How can a small protein grip a surface where arginines, histidines and glutamines lie among small nonpolar residues? Polar groups need partners when they lose their water, while exposed hydrocarbon favors being covered. This was the problem posed by a largely helical site on a putative TetR family transcriptional regulator from Gordonia araii. Every complex here was modelled, and every binding outcome was predicted from those models rather than measured.

The target sequence was: MVEWIVEAAARVFEREGIDATTNRIAEEAGVSIGSLYQYFPDKHALLDELAMRHIDEAEAALVSVWGDTDNGGDDRDVRGLVERLVAETARLHEDDGPLHRVMRVHAGRSAEVADAFARVVADLTDRVEKALADREIDDADGRARLIVATIDAQVHGVLAGGDAERRADRLRLVVDQVMAVVDG

The starting binder, two helices joined by a long loop, was our initial baseline: MSIESLLILAENAKNYAEYLIDLFIAAYNYYDWYNDDDWYDPDDPDYPDDDDDWYDPDDDEYLLNFLEYILQSVYYLTQFLIIQLKKLLKEQ

This is the structural model for those sequences.
Amino acid sequence: MVEWIVEAAARVFEREGIDATTNRIAEEAGVSIGSLYQYFPDKHALLDELAMRHIDEAEAALVSVWGDTDNGGDDRDVRGLVERLVAETARLHEDDGPLHRVMRVHAGRSAEVADAFARVVADLTDRVEKALADREIDDADGRARLIVATIDAQVHGVLAGGDAERRADRLRLVVDQVMAVVDG
Amino acid sequence: MSIESLLILAENAKNYAEYLIDLFIAAYNYYDWYNDDDWYDPDDPDYPDDDDDWYDPDDDEYLLNFLEYILQSVYYLTQFLIIQLKKLLKEQ
């Protein structure tokens, strides 16, 4: 089962970052190095699998924003949508560590990973555009691209600041200022 | 919105742009990282002795696409900040 190797690789990369080795991954998984090689012929293939799984999980989490409501009447509220997108983006970046950095570096050298990331961004942008267009907001495509790009950057910045006690207030600032793009 | 809030947003944008540039630089240097010999198994007679060919350092298309993504991200961050600045100036 390849799942043991993938789970072990995630733990080793999270612990050791770029210093992780295939020997340590095989040891962590309880498999021989030859067995690891049978499933993943090189480090690139293993990093592709890890990154693709991460991207798939992130996409599922972000898309759930449109389907995850207990109060059926609020799904159409653009502010509520922005709040949920900001919150979910923050959750996804909360544990950005050595593994996440390794996967992001790998994305600069992998067509499969880069293409998957681009598809997630495009799909998210299309969903935001539709929400804006359904509310008859001008330039829905342009505003959607701006909103999606800025949410990720601003949330990243809030979490990188390291002040957990001010986090909620700073995420509210992000929501308020994204709404200036919507309402403006 | 206050000027202090605008400075927070600007600092976040600056830090994110720097983070993306750092990722690009790391991706550019990625070749040395992949050529680490940790994949070599001298006890496996079928394992290649030299695997320089499993990674092609001349494939710059993906690095250029990554740079384009970075530049587009910076463009949108700049537009976002301009919107906030104009709003603040109007309130003055």

We began with L63Q+I83T in the binder's second helix, where L63 rested against target R109 and I83 grazed target L146 and V181. All told, this variant was predicted to bind far more weakly. It could not be placed reliably on the target. Making two hydrophobic side chains polar may have undermined packing, but their effects could not be separated.

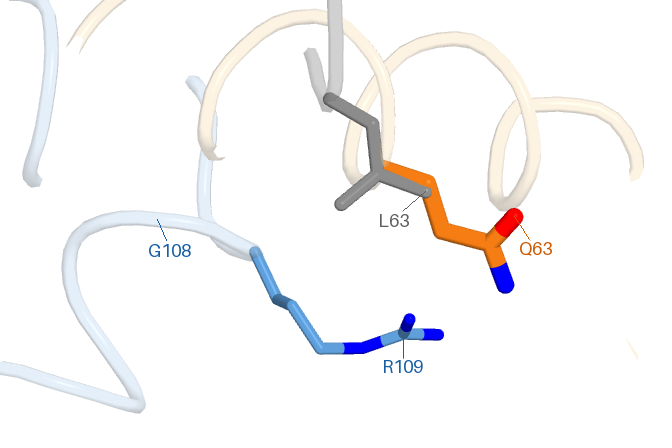
Binder L63Q near target G108 and R109, with the old side chain gray, the new one orange and target residues blue. The close-ups each come from a single predicted structure, whose polar contacts are dashed; the description keeps to bonds found in a majority of the models.

F66Q+L77S+F80Y altered the same helix. F66 lay on target G108, L77 on target T150 and A153, and F80 on target T150, Q154, Q177 and V181. On a quick pass, these substitutions seemed to hurt predicted binding. Binder Q66 and S77 made only glancing contact, while Y80 met target Q177 and A180. Thinner nonpolar coverage was a plausible cause.

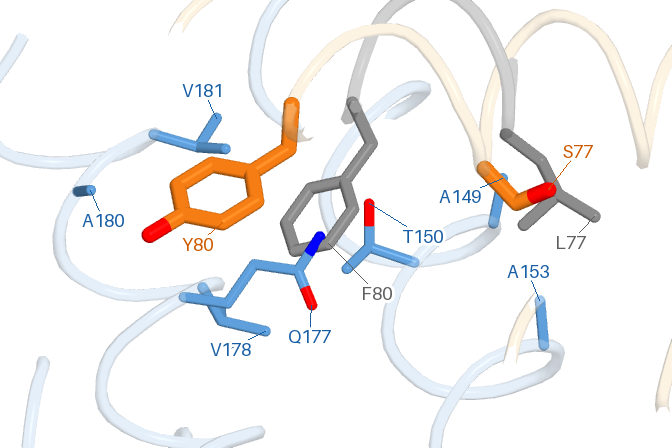
Binder F80Y+L77S with target A149, T150, A153, Q177, A180 and V181.

Y16R+A27V+Y30W took us to the first helix. Y16 hydrogen-bonded to target D152, the backbone of A27 to target R109, and Y30 to target H106. The effect on predicted binding was strongly detrimental. No dependable arrangement of the complex emerged, so contacts could not identify the cause.

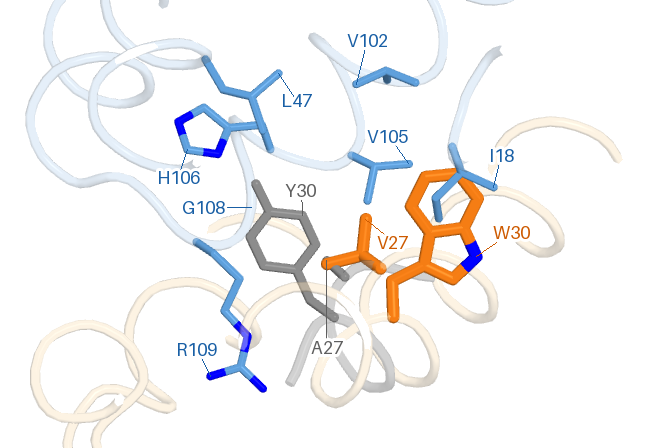
Binder Y30W+A27V, laid onto the baseline's pose, near target I18, L47, V105, H106, G108 and R109.

F66D+F80T replaced two binder rings, one over target G108 and the other amid target T150, Q154, Q177 and V181. Altogether, the variant was expected to bind far more weakly. Its position on the target was uncertain. Perhaps a carboxylate was a poor replacement for a ring lying against glycine, although neither substitution was tested alone.

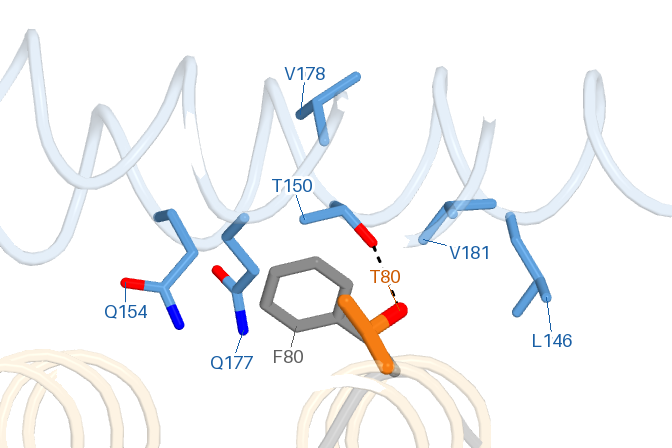
Binder F80T with target L146, T150, Q154, Q177, V178 and V181.

D51P+S73Q changed a loop residue and a second-helix residue, neither in lasting contact with the target. At a glance, the pair seemed to help predicted binding, and it became the baseline. P51 still had no steady partner, and Q73 only brushed target A149, so contacts explained little. Proline might have restrained the loop, and glutamine generally suits a helix better than serine does.

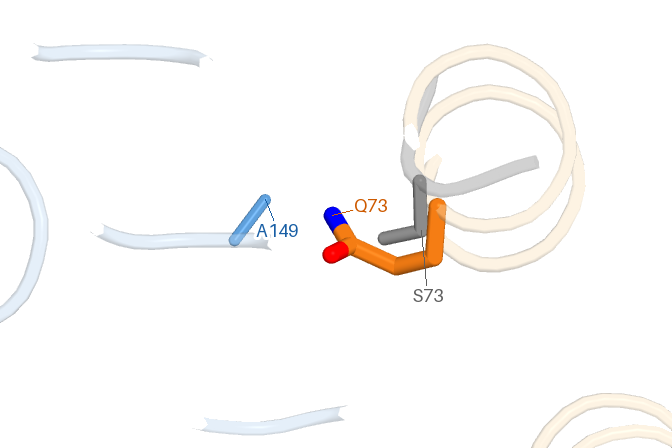
Binder S73Q beside target A149.

On that background came L23D+Y76L+Q84N. First-helix L23 leaned on target R104. In the second helix, Y76 covered target R145, L146 and A149, and Q84 hydrogen-bonded to the backbone of target Q177. The computed effect on binding was severely detrimental. D23 formed salt bridges with target R101 and R104, and N84 kept the backbone bond, but L76 made little contact and binder Y16 lost its bond to target D152. The new ion pairs apparently could not repay the lost interactions and the cost of dehydrating a charge.

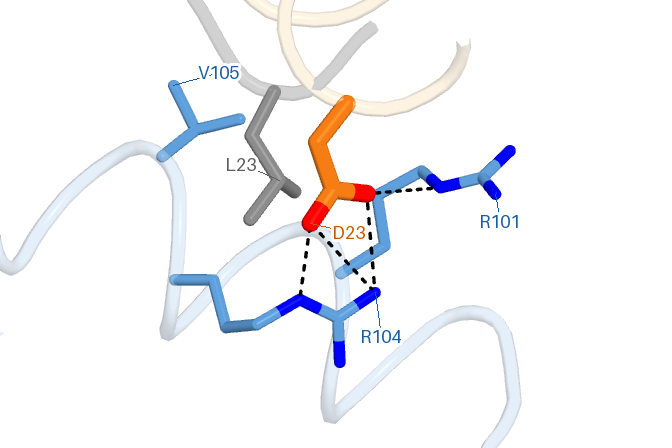
Binder L23D with target R101, R104 and V105.

L9F+Y62H+F80M involved both helices. L9 sat against target Q154, L173 and Q177, Y62 against target R109 and A111, and F80 in the patch around target T150. All told, the variant was predicted to bind about as well as the baseline, which stayed. F9 preserved a backbone hydrogen bond to target Q154, H62 kept both partners, and M80 met target L146, T150 and V181. These side chains probably offered comparable packing.

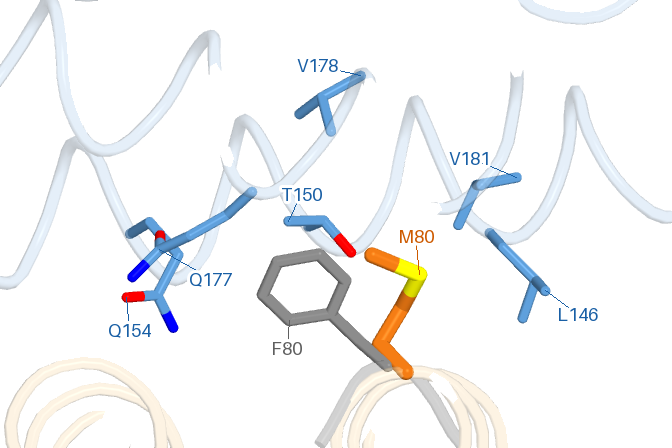
Binder F80M with target L146, T150, Q154, Q177, V178 and V181.

A13L+L23I changed two first-helix residues, A13 skimming target Q154 and L23 resting on target R104. In brief, the pair seemed to hurt modelled binding badly. L13 lightly touched target A153 and Q154, while I23 reached target R101, R104 and V105, so contacts did not explain the loss. Added bulk at 13 or branching near the backbone at 23 might have disturbed the helix.

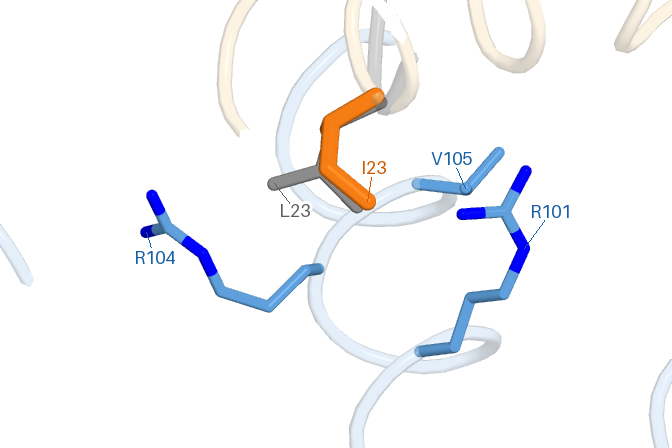
Binder L23I with target R101, R104 and V105.

M1P+Y62W+F66I replaced the binder's N-terminal residue, which touched target Q177, and its rings beside target R109, A111 and G108. The effect on computed binding was highly unfavorable. P1 scarcely reached target Q177, W62 retained only target R109, and I66 stayed on target G108. The bond from binder Y16 to target D152 also vanished, suggesting a wider shift in fit.

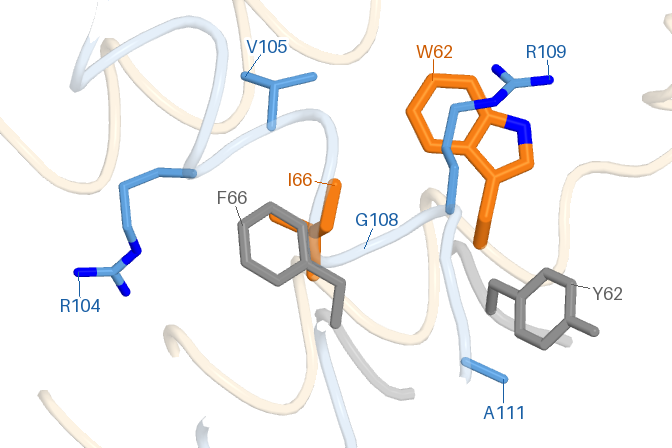
Binder Y62W+F66I near target R104, V105, G108, R109 and A111.

Next was L9K+W39Y+Y62K. Loop residue W39 spread across target T22, Y37, P41, D42 and K43, while L9 met target Q154, L173 and Q177, and Y62 met target R109 and A111. Overall, this variant was predicted to bind more weakly. Y39 held no stable contact, K9 kept only target Q177, and K62 only target R109. Losing hydrophobic surface in several places was the likely cost.

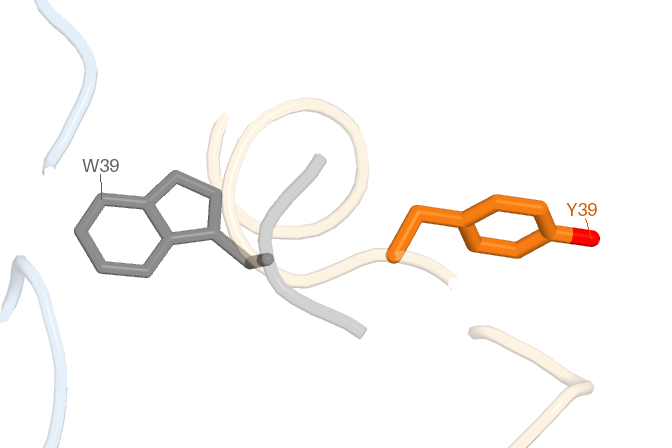
Binder W39Y, with the old binder laid onto the new pose and no target residue near enough to draw.

D36V+Y55L lay in the loop, where D36 grazed target T21 and K43, and Y55 grazed target R109. On a quick pass, the pair seemed neutral for predicted binding, and it was not kept. Neither new residue engaged the target steadily, so the old, faint contacts had probably contributed little.

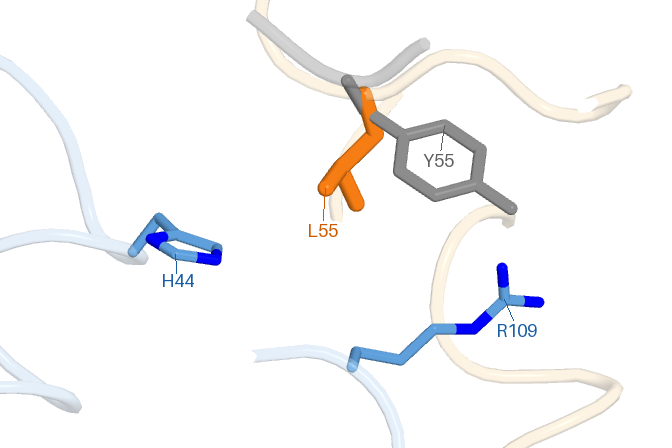
Binder Y55L near target H44 and R109.

N12S+D38E shortened one polar side chain and lengthened another. First-helix N12 hydrogen-bonded to target Q154, and loop D38 to both the backbone and side chain of target T22. The effect on modelled binding was detrimental. S12 still bonded to target Q154 and to the backbone of target V158, but E38 merely rested against target N23. Its extra methylene may have misplaced the carboxylate, though N12S could have contributed.

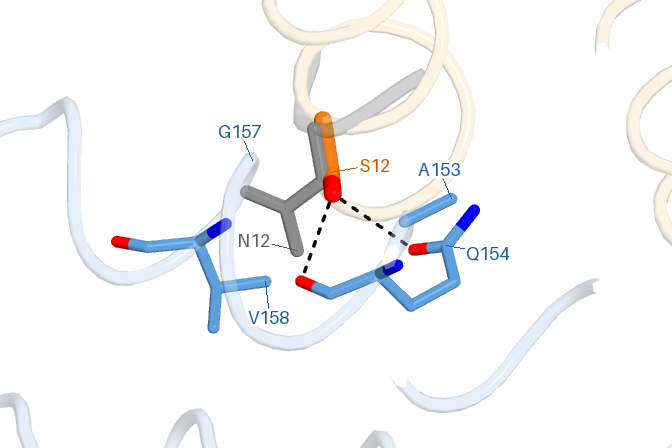
Binder N12S with target A153, Q154, G157 and V158.

In L7K+N65R+Q84N, first-helix L7 and second-helix N65 had no regular target partner, while Q84 bonded to the backbone of target Q177. All told, the variant was predicted to bind more strongly, and it became the baseline. R65 formed a salt bridge with target D115, and binder D60 gained one with target R109. K7 made no lasting contact, and N84 touched target Q177 without the hydrogen bond. Charge pairing was a plausible explanation, although no substitution was isolated.

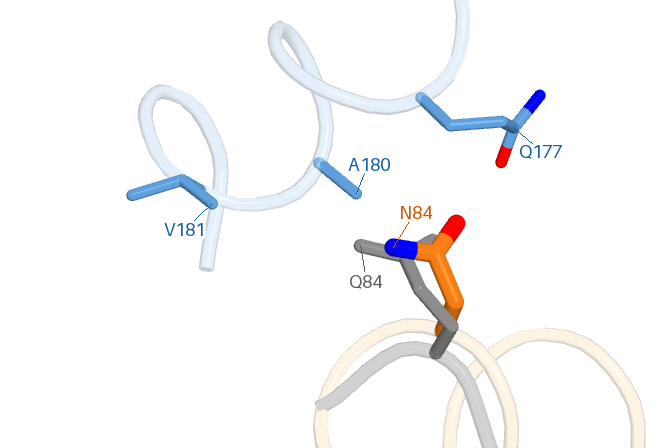
Binder Q84N with target Q177, A180 and V181.

Y30W+Y34G followed, late in the first helix. Y30 bonded to target H106 and touched target R109, while Y34 lay against target K43 and H44. In short, the pair seemed neutral for computed binding, and the baseline stood. W30 met target L47 and R109, and G34 lost contact. Either the larger ring compensated, or the lost interactions mattered little.

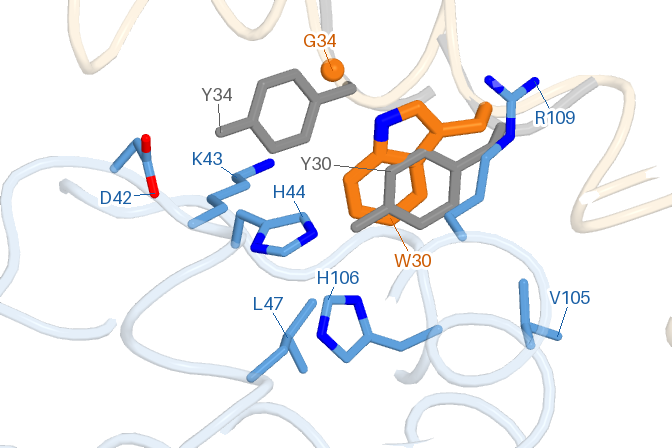
Binder Y30W+Y34G near target K43, H44, L47, H106 and R109.

Y34F+F80A removed a hydroxyl from the binder ring beside target K43 and H44, and a whole ring from among target T150, Q154, Q177, V178 and V181. The effect on predicted binding was roughly neutral, and neither was kept. F34 retained target H44, while A80 hardly reached its patch. Binder L77 and I83 gained contacts with target A153 and V181, respectively, perhaps making up the difference.

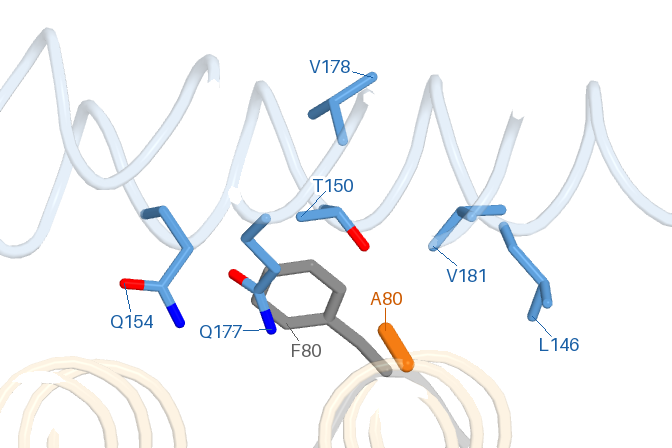
Binder F80A with target L146, T150, Q154, Q177, V178 and V181.

The best design therefore carried L7K+D51P+N65R+S73Q+Q84N. Its interface was confidently modelled, and its predicted binding was far better than at the start.

Its sequence was: MSIESLKILAENAKNYAEYLIDLFIAAYNYYDWYNDDDWYDPDDPDYPDDPDDWYDPDDDEYLLRFLEYILQQVYYLTQFLIINLKKLLKEQ

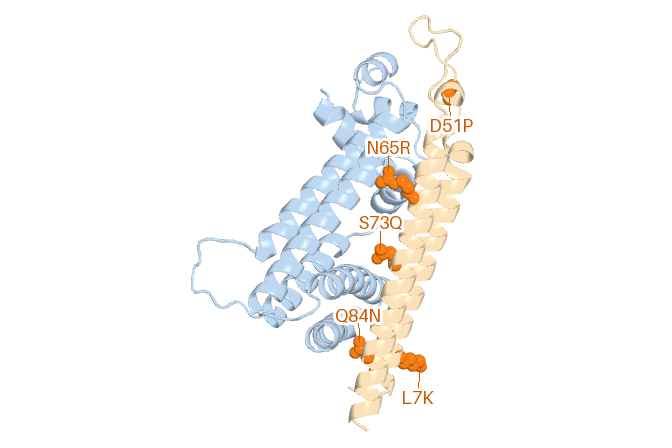
The final complex, with the target pale blue, the binder pale orange and side chains that differ from the start as orange spheres.

So what did this target want? The predictions favored hydrophobic packing supported by well-placed polar groups. In the binder's first helix, that meant a nonpolar residue at 9 beside target Q154, Y16 bonded to target D152, and leucine at 23 against target R104. In the loop, it meant the short carboxylate of D38 at target T22 and the broad ring of W39 nearby. In the second helix, it meant F66 over target G108, Y76 across target R145 and L146, and D60 and R65 paired with target R109 and D115. These preferences were inferred from combined substitutions.

Binder positions 30, 34 and 80 tolerated some substantial changes despite their contacts. The predictions disfavored variants that replaced L23 or F66, even with isoleucine, and those that traded interface leucines for polar or charged residues. Both gains left the main hydrophobic side chains in place and chiefly changed positions that had no steady target partner.